Client: The target is the Cyclic-phosphate processing Receiver domain-containing protein: MNGLFLDDERNPEDVTWLTYPSGVEWTVVRTFRAFTQALLEATSGFDLISFDHDLMDFEASGREMTGYTCFKWVEDRCLDGLMVLPECLVHSKNGVGGKNIACHYDNLRRHLHGA

The starting antibody Fv, numbered sequentially along each chain, is: VH: QVQLVQSGAEVKKPGSSVKVSCKASGGLYSSYTIGWVRQAPGQGLEWVGSVDIDSGTANYARKFQGRVTITADKSSNIAYMELTSLRFEDTAVYYCARYARGEPYYEYDPRAGTLVVWGQGTTVTVSS VL: QSALTQPPSASGSPGQSVTISCTGTYNDVEGLNYVSWYQQHAGKVPKLMIFEVSQRPSGVPDRFSGSKSGNTASLTVSGLQAEDEADYYCSSYEKKSKTVVFGGGTKLTVL

Consultant: All structures and binding effects here are computational predictions, with no experimental measurements behind them.

Client: Were the binder to carry VH R101H + P104E + V116Y, how would it fare against the starting design, our first reference?

Consultant: It is predicted to fare far worse. In the reference, VH R101 lies against target D76, L79 and D80, VH P104 makes a backbone hydrogen bond to target R63, and VH V116 touches target D80 and L82. The variant cannot be placed reliably, so its contacts offer no explanation.

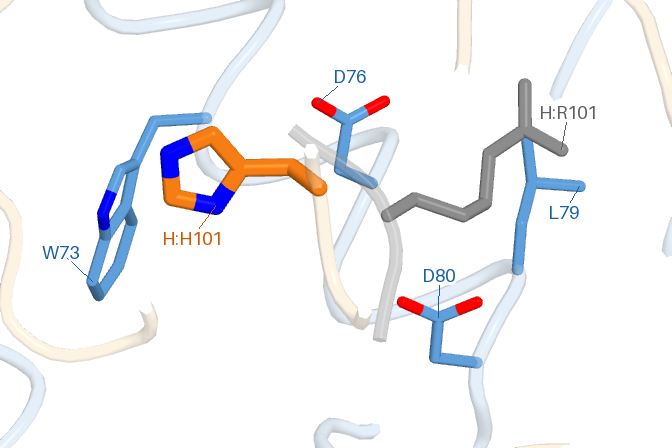
VH R101H beside target W73, D76, L79 and D80, with the old side chain gray, the new one orange and target residues blue. The close-ups each come from a single predicted structure, whose polar contacts are dashed; the description keeps to bonds found in a majority of the models.

Client: Evaluate VH Y106S + VL P57H + VL S58D: better, worse or equivalent?

Consultant: A far worse predicted binder, with no dependable pose. Serine removes the ring that meets target F32, E59 and M65, while the VL changes alter the stretch touching target G81 and L82. Either site could be responsible.

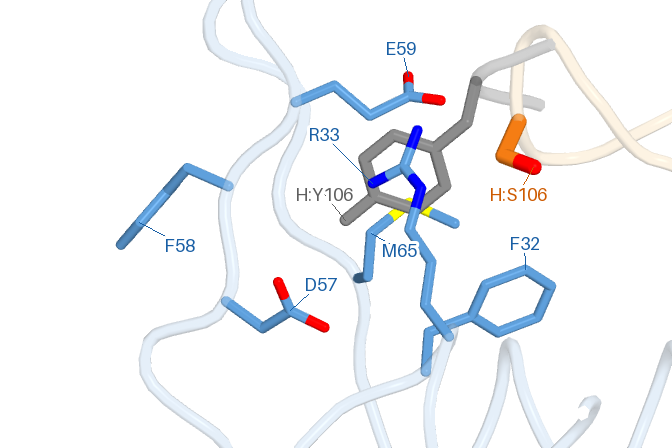
VH Y106S with target F32, D57, E59 and M65.

Client: Is VH Y105D + VL Q55V predicted to improve on the reference?

Consultant: No, it is a predicted step backward. VH Y105 rests on target F32 and W73, and VL Q55 hydrogen-bonds to the backbone of target L40. The new pose is uncertain, but aspartate is a poor partner for aromatic faces, and valine's side chain cannot hydrogen-bond.

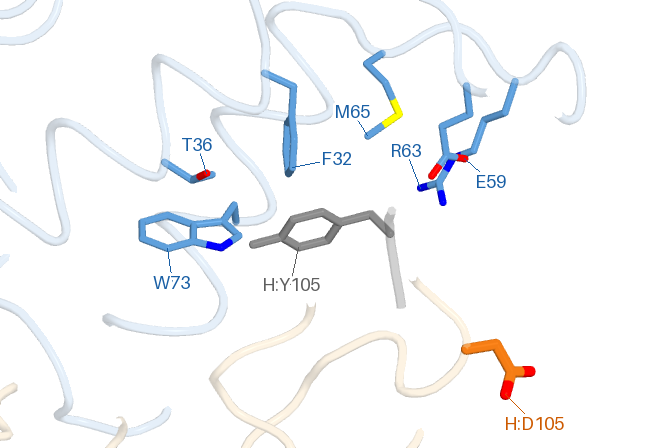
VH Y105D, overlaid on the reference pose, near target F32, R63 and W73.

Client: Does VH I53L + VH Y99E + VL S97T weaken or strengthen the association?

Consultant: It is predicted to weaken it greatly. None of the original residues touches the target consistently, and no trustworthy pose emerges. An indirect effect on loop shape is possible, but contacts do not explain this round.

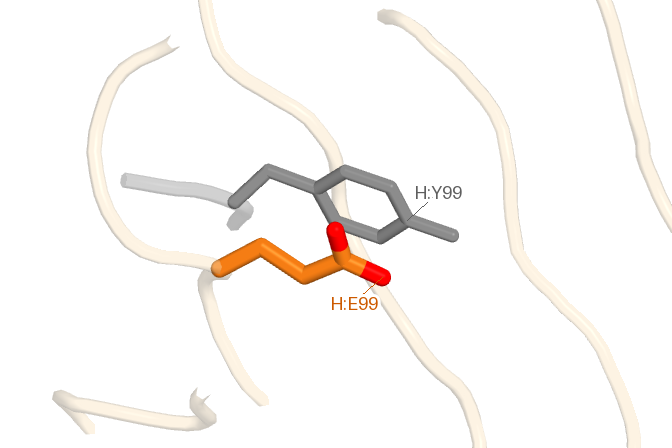
VH Y99E, with no target residue close enough to draw.

Client: How would VH G102R + VL S58T fare?

Consultant: Worse than the reference, by prediction. VL T58 adds hydrogen bonds to the backbone of target G81, M83 and V84, but VH R102 finds no steady partner. VH P104 and Y106 lose their backbone bonds to target R63 and E59, so arginine may disturb their loop, CDR-H3.

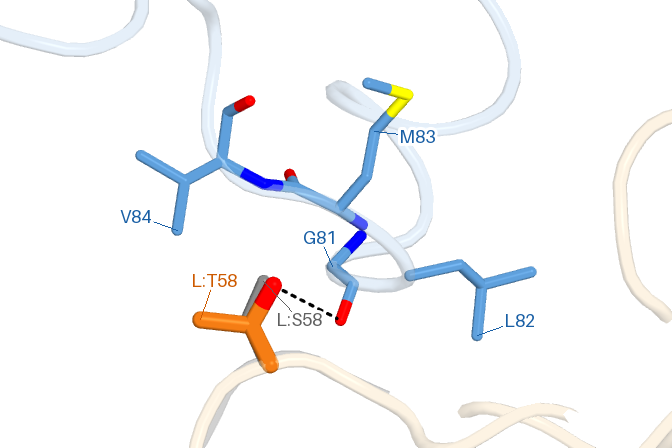
VL S58T beside target G81, L82, M83 and V84.

Client: Evaluate VH R101D + VH G102R + VL S58G.

Consultant: A far worse binder is expected. No reliable pose forms, but aspartate would put negative charge where VH R101 meets target D76 and D80. Repulsion is plausible, though the other changes may contribute.

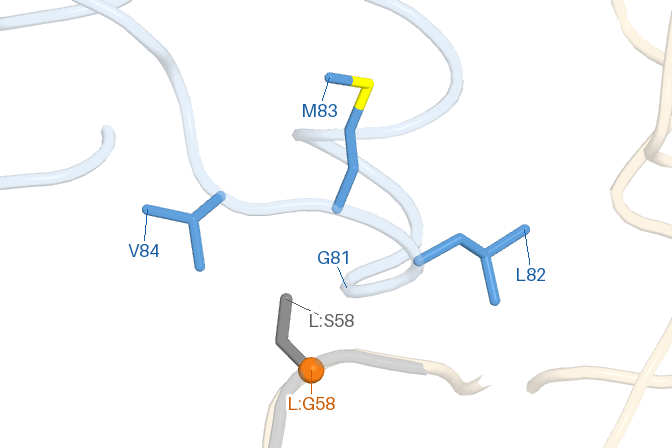
VL S58G, overlaid on the reference pose, near target G81 through V84.

Client: Is VH E103F + VL S58N an improvement?

Consultant: Yes, a predicted improvement, and both changes enter the reference. VL N58, in CDR-L2, keeps the backbone-to-backbone bond with target G81 and adds hydrogen bonds to the backbone of target G81 and M83, packing against both. An amide suits such an exposed loop. VH F103 has no steady contact, though removing glutamate might help near an acidic surface. Neither change can take sole credit.

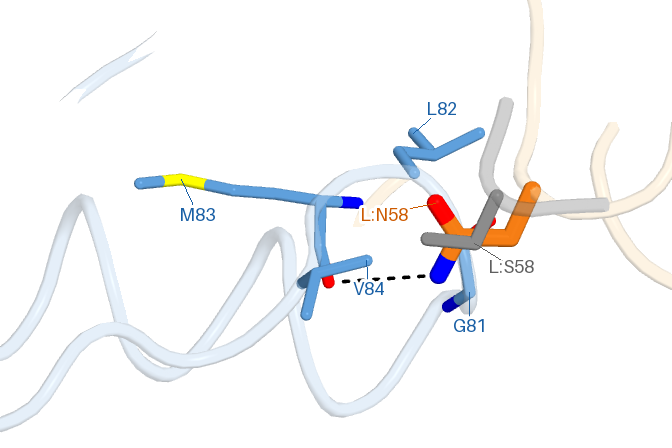
VL S58N with target G81, L82, M83 and V84.

Client: Does VL G31L + K95P weaken or strengthen binding?

Consultant: Neither, in the predictions, so the reference stays. These CDR-L1 and CDR-L3 positions lack stable target contacts before and after. VH F103 settles against target F32, K72 and W73, without a net benefit here.

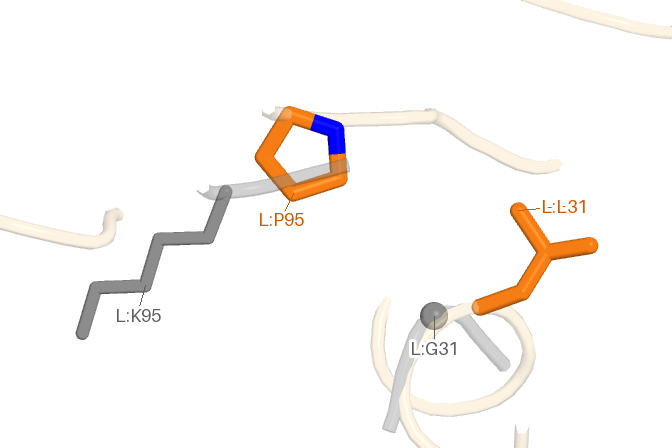
VL G31L + K95P, with no target residue within drawing distance.

Client: Were it to carry VH L28W + R101K + Y105Q, how would it fare?

Consultant: It is expected to be on par with the reference, and is not kept. VH W28 reaches beyond target L79 to E75, N107 and H111. VH K101 loses the salt bridge that arginine now makes with target D80, while VH Q105 still touches target R63 but loses its backbone bond. Gains and losses may cancel.

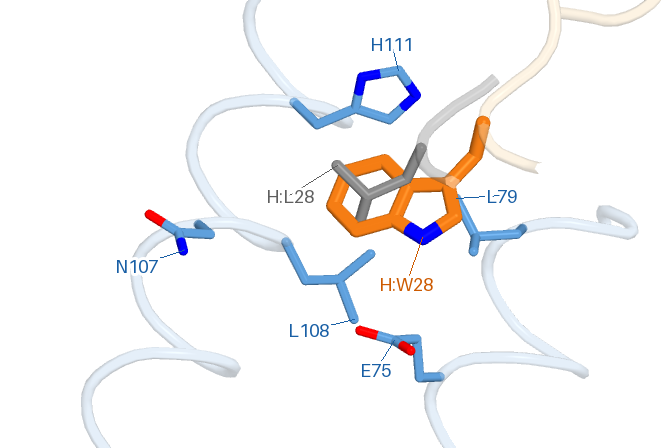
VH L28W among target E75, L79, N107 and H111.

Client: Evaluate VH G102P + R111K + T114I.

Consultant: A far better predicted binder, and the new reference. The pose shifts, and VH F103 nestles against target F32, K72 and W73. VH K111 adds contact with target L82 while staying near the like-charged target R77. VH P102 only grazes target D76, and VH I114 has no steady contact. Proline may stiffen CDR-H3 in a useful shape, but this round cannot separate the three changes.

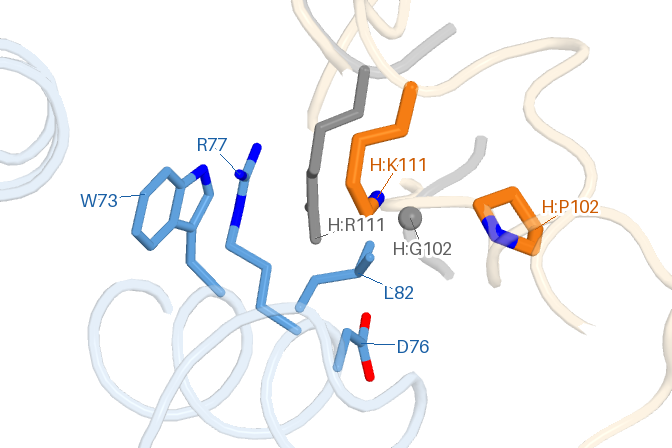
VH R111K + G102P with target W73, D76, R77 and L82.

Client: Does VH Y29W + R101M + Y105S improve on that?

Consultant: No, it is computed to be a large step backward. The pose moves, VH W29 gives up target L79 and H111, and VH S105 gives up target R63 and T69. Uncharged VH M101 keeps the backbone bond to target D80 but cannot form the salt bridge. These losses probably add up.

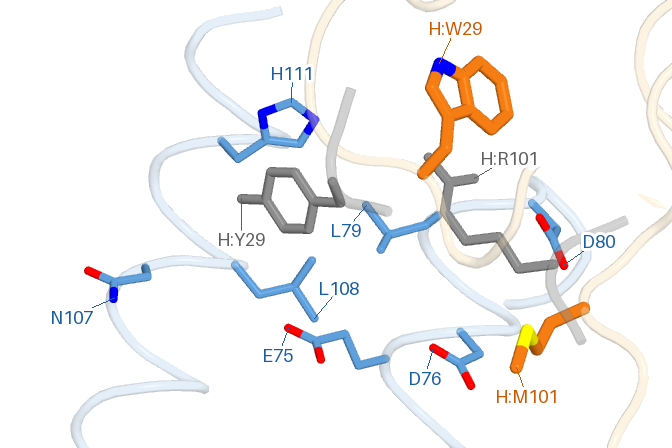
VH R101M + Y29W near target D76, L79, D80 and H111.

Client: Does VH Y105E + VL F51W weaken or strengthen the association?

Consultant: It weakens the modelled association sharply. VH E105 gains a salt bridge with target K72, and framework residue VL W51 adds contact with target R77. However, VH Y106 loses its hydrogen bond and packing with target W73, and VH K111 leaves target L82. The new charge pair apparently cannot compensate.

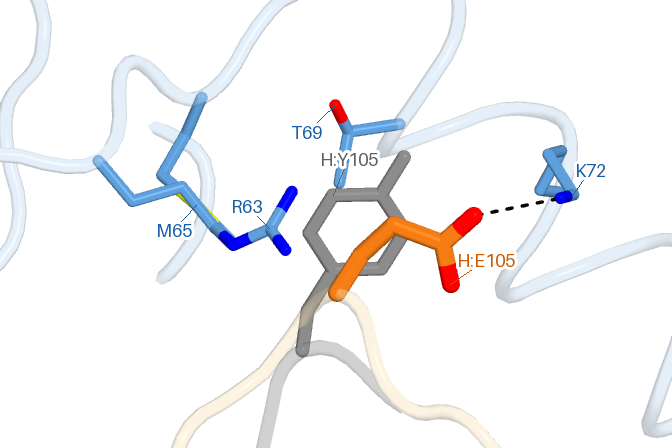
VH Y105E with target R63, M65, T69 and K72.

Client: How would VH A100G + VH F103N + VL F51L fare?

Consultant: Far worse than the reference, by prediction, and with no credible pose. The changes remove the VH ring lying against target F32, K72 and W73 and the VL ring against target L82. Lost nonpolar packing is a reasonable guess, and glycine may also loosen CDR-H3.

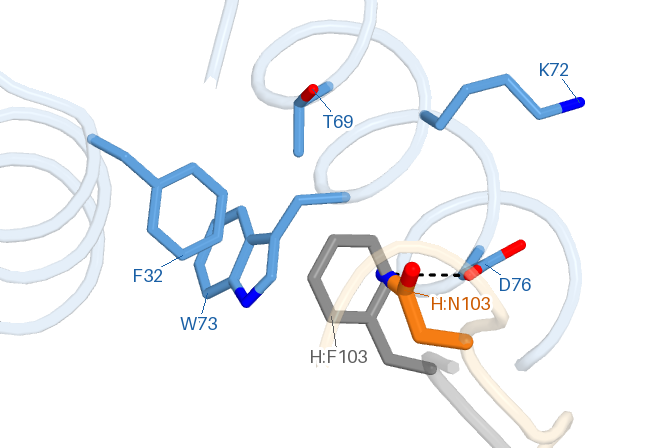
VH F103N near target F32, K72 and W73.

Client: Evaluate VH P102G + VH K111R + VL N58S.

Consultant: A far worse predicted binder. With these starting residues restored, VL S58 bonds only to target G81, letting go of target M83 and V84. VH R111 has no steady contact, and VH Y106 parts from target W73. VH F103 and I114 remain, so they seem insufficient to sustain the gain.

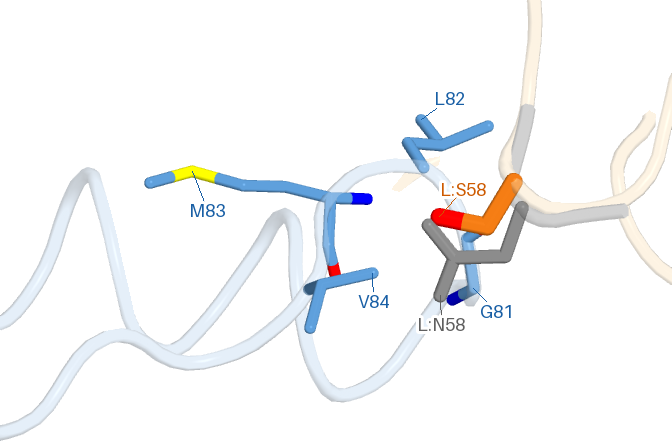
VL N58S beside target G81 through V84.

Client: Is VH F103I + Y106V an improvement?

Consultant: No, a large predicted setback. VH I103 retains only target W73, and VH V106 only target F32. Both replacements are hydrophobic, which suggests that this patch needs more: the reach of a ring, the tyrosine hydroxyl, or both.

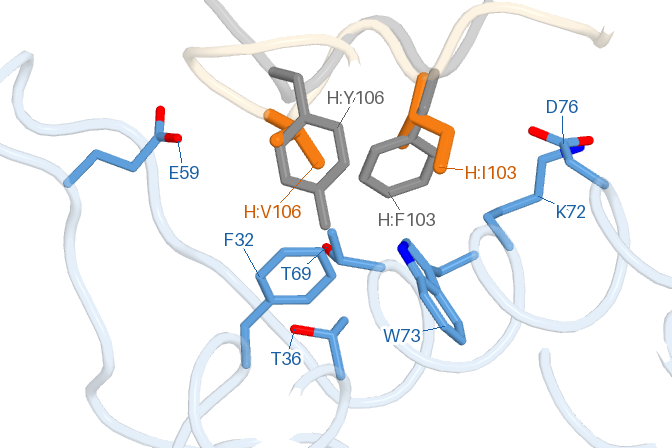
VH F103I + Y106V with target F32, K72 and W73.

Client: Does VH Y106D + VH V116L + VL P57A weaken or strengthen binding?

Consultant: It is expected to weaken it greatly. VH D106 gains a salt bridge with target R33 but loses target W73. VH L116 adds contact with target D80, while VL A57 leaves target L82 and neighbouring VL N58 loses bonds to target G81 and M83. Proline may help hold that asparagine in place.

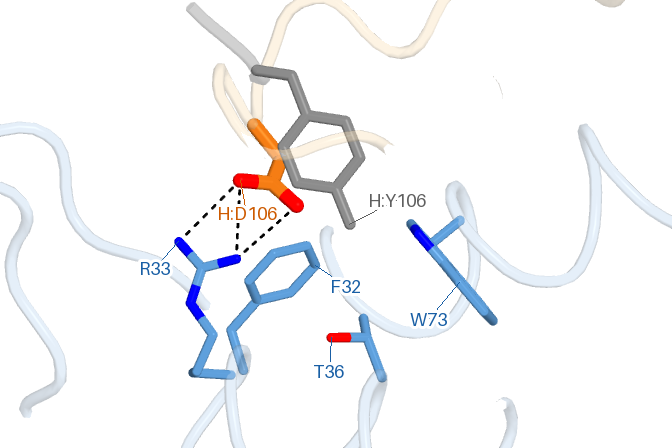
VH Y106D near target F32, R33, T36 and W73.

Client: Were it to carry VL E52Q + N58M, how would it fare?

Consultant: Far worse than the reference, as modelled. VL Q52 reduces the salt bridge with target R77 to a hydrogen bond. VL M58 keeps its backbone bond to target G81 and touches target V84, but cannot replace the amide's hydrogen bonds. Either polar loss could matter.

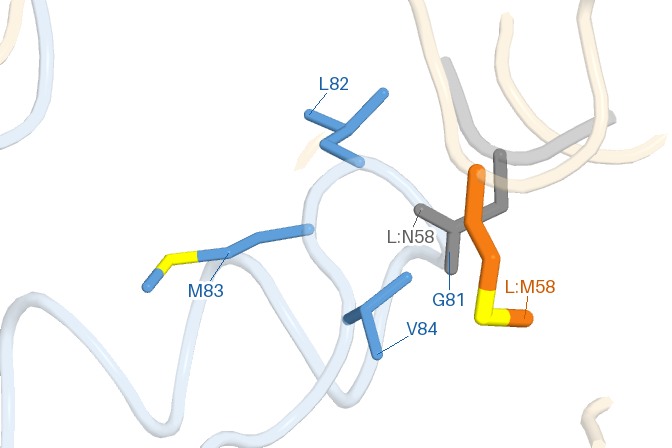
VL N58M with target G81, L82, M83 and V84.

Client: Which design is best overall?

Consultant: The one carrying VH G102P + E103F + R111K + T114I and VL S58N, predicted to bind far better than the start, with a confidently modelled interface: VH: QVQLVQSGAEVKKPGSSVKVSCKASGGLYSSYTIGWVRQAPGQGLEWVGSVDIDSGTANYARKFQGRVTITADKSSNIAYMELTSLRFEDTAVYYCARYARPFPYYEYDPKAGILVVWGQGTTVTVSS VL: QSALTQPPSASGSPGQSVTISCTGTYNDVEGLNYVSWYQQHAGKVPKLMIFEVSQRPNGVPDRFSGSKSGNTASLTVSGLQAEDEADYYCSSYEKKSKTVVFGGGTKLTVL

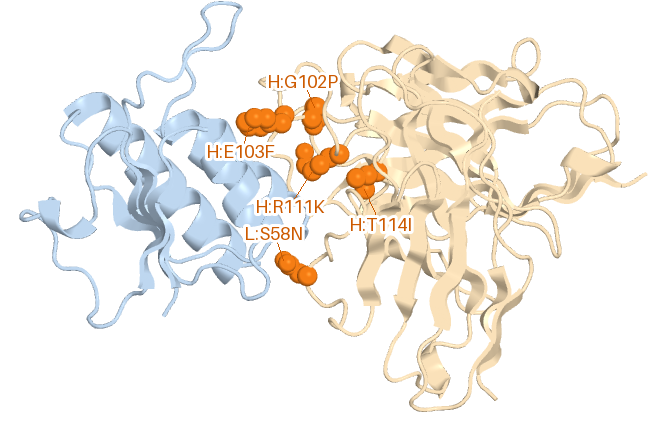
The whole final complex, with the target pale blue, the binder pale orange and side chains that differ from the start as orange spheres.

Client: What does this target want from a binder?

Consultant: The predictions favor aromatic rings at VH 103 and 106 against target F32 and W73, in a CDR-H3 that also carries VH P102, K111 and I114. They favor complementary charges, with VH R98 and R101 facing target D80 and VL E52 facing target R77. VH V116, VL F51 and VL P57 give target L82 nonpolar company, while the amides of VL Q55 and N58 bond to the target backbone at L40 and at G81, M83 and V84, respectively. VH Y29 adds packing on target L79 and H111, and VH Y105 on target R63 and T69.

They disfavor designs that shrink the rings at VH 103 and 106, put acids at VH 101, 105 or 106, or remove the amide at VL 58, and a new salt bridge is no guarantee of a gain. Because the changes come in groups, each single-position preference remains an inference.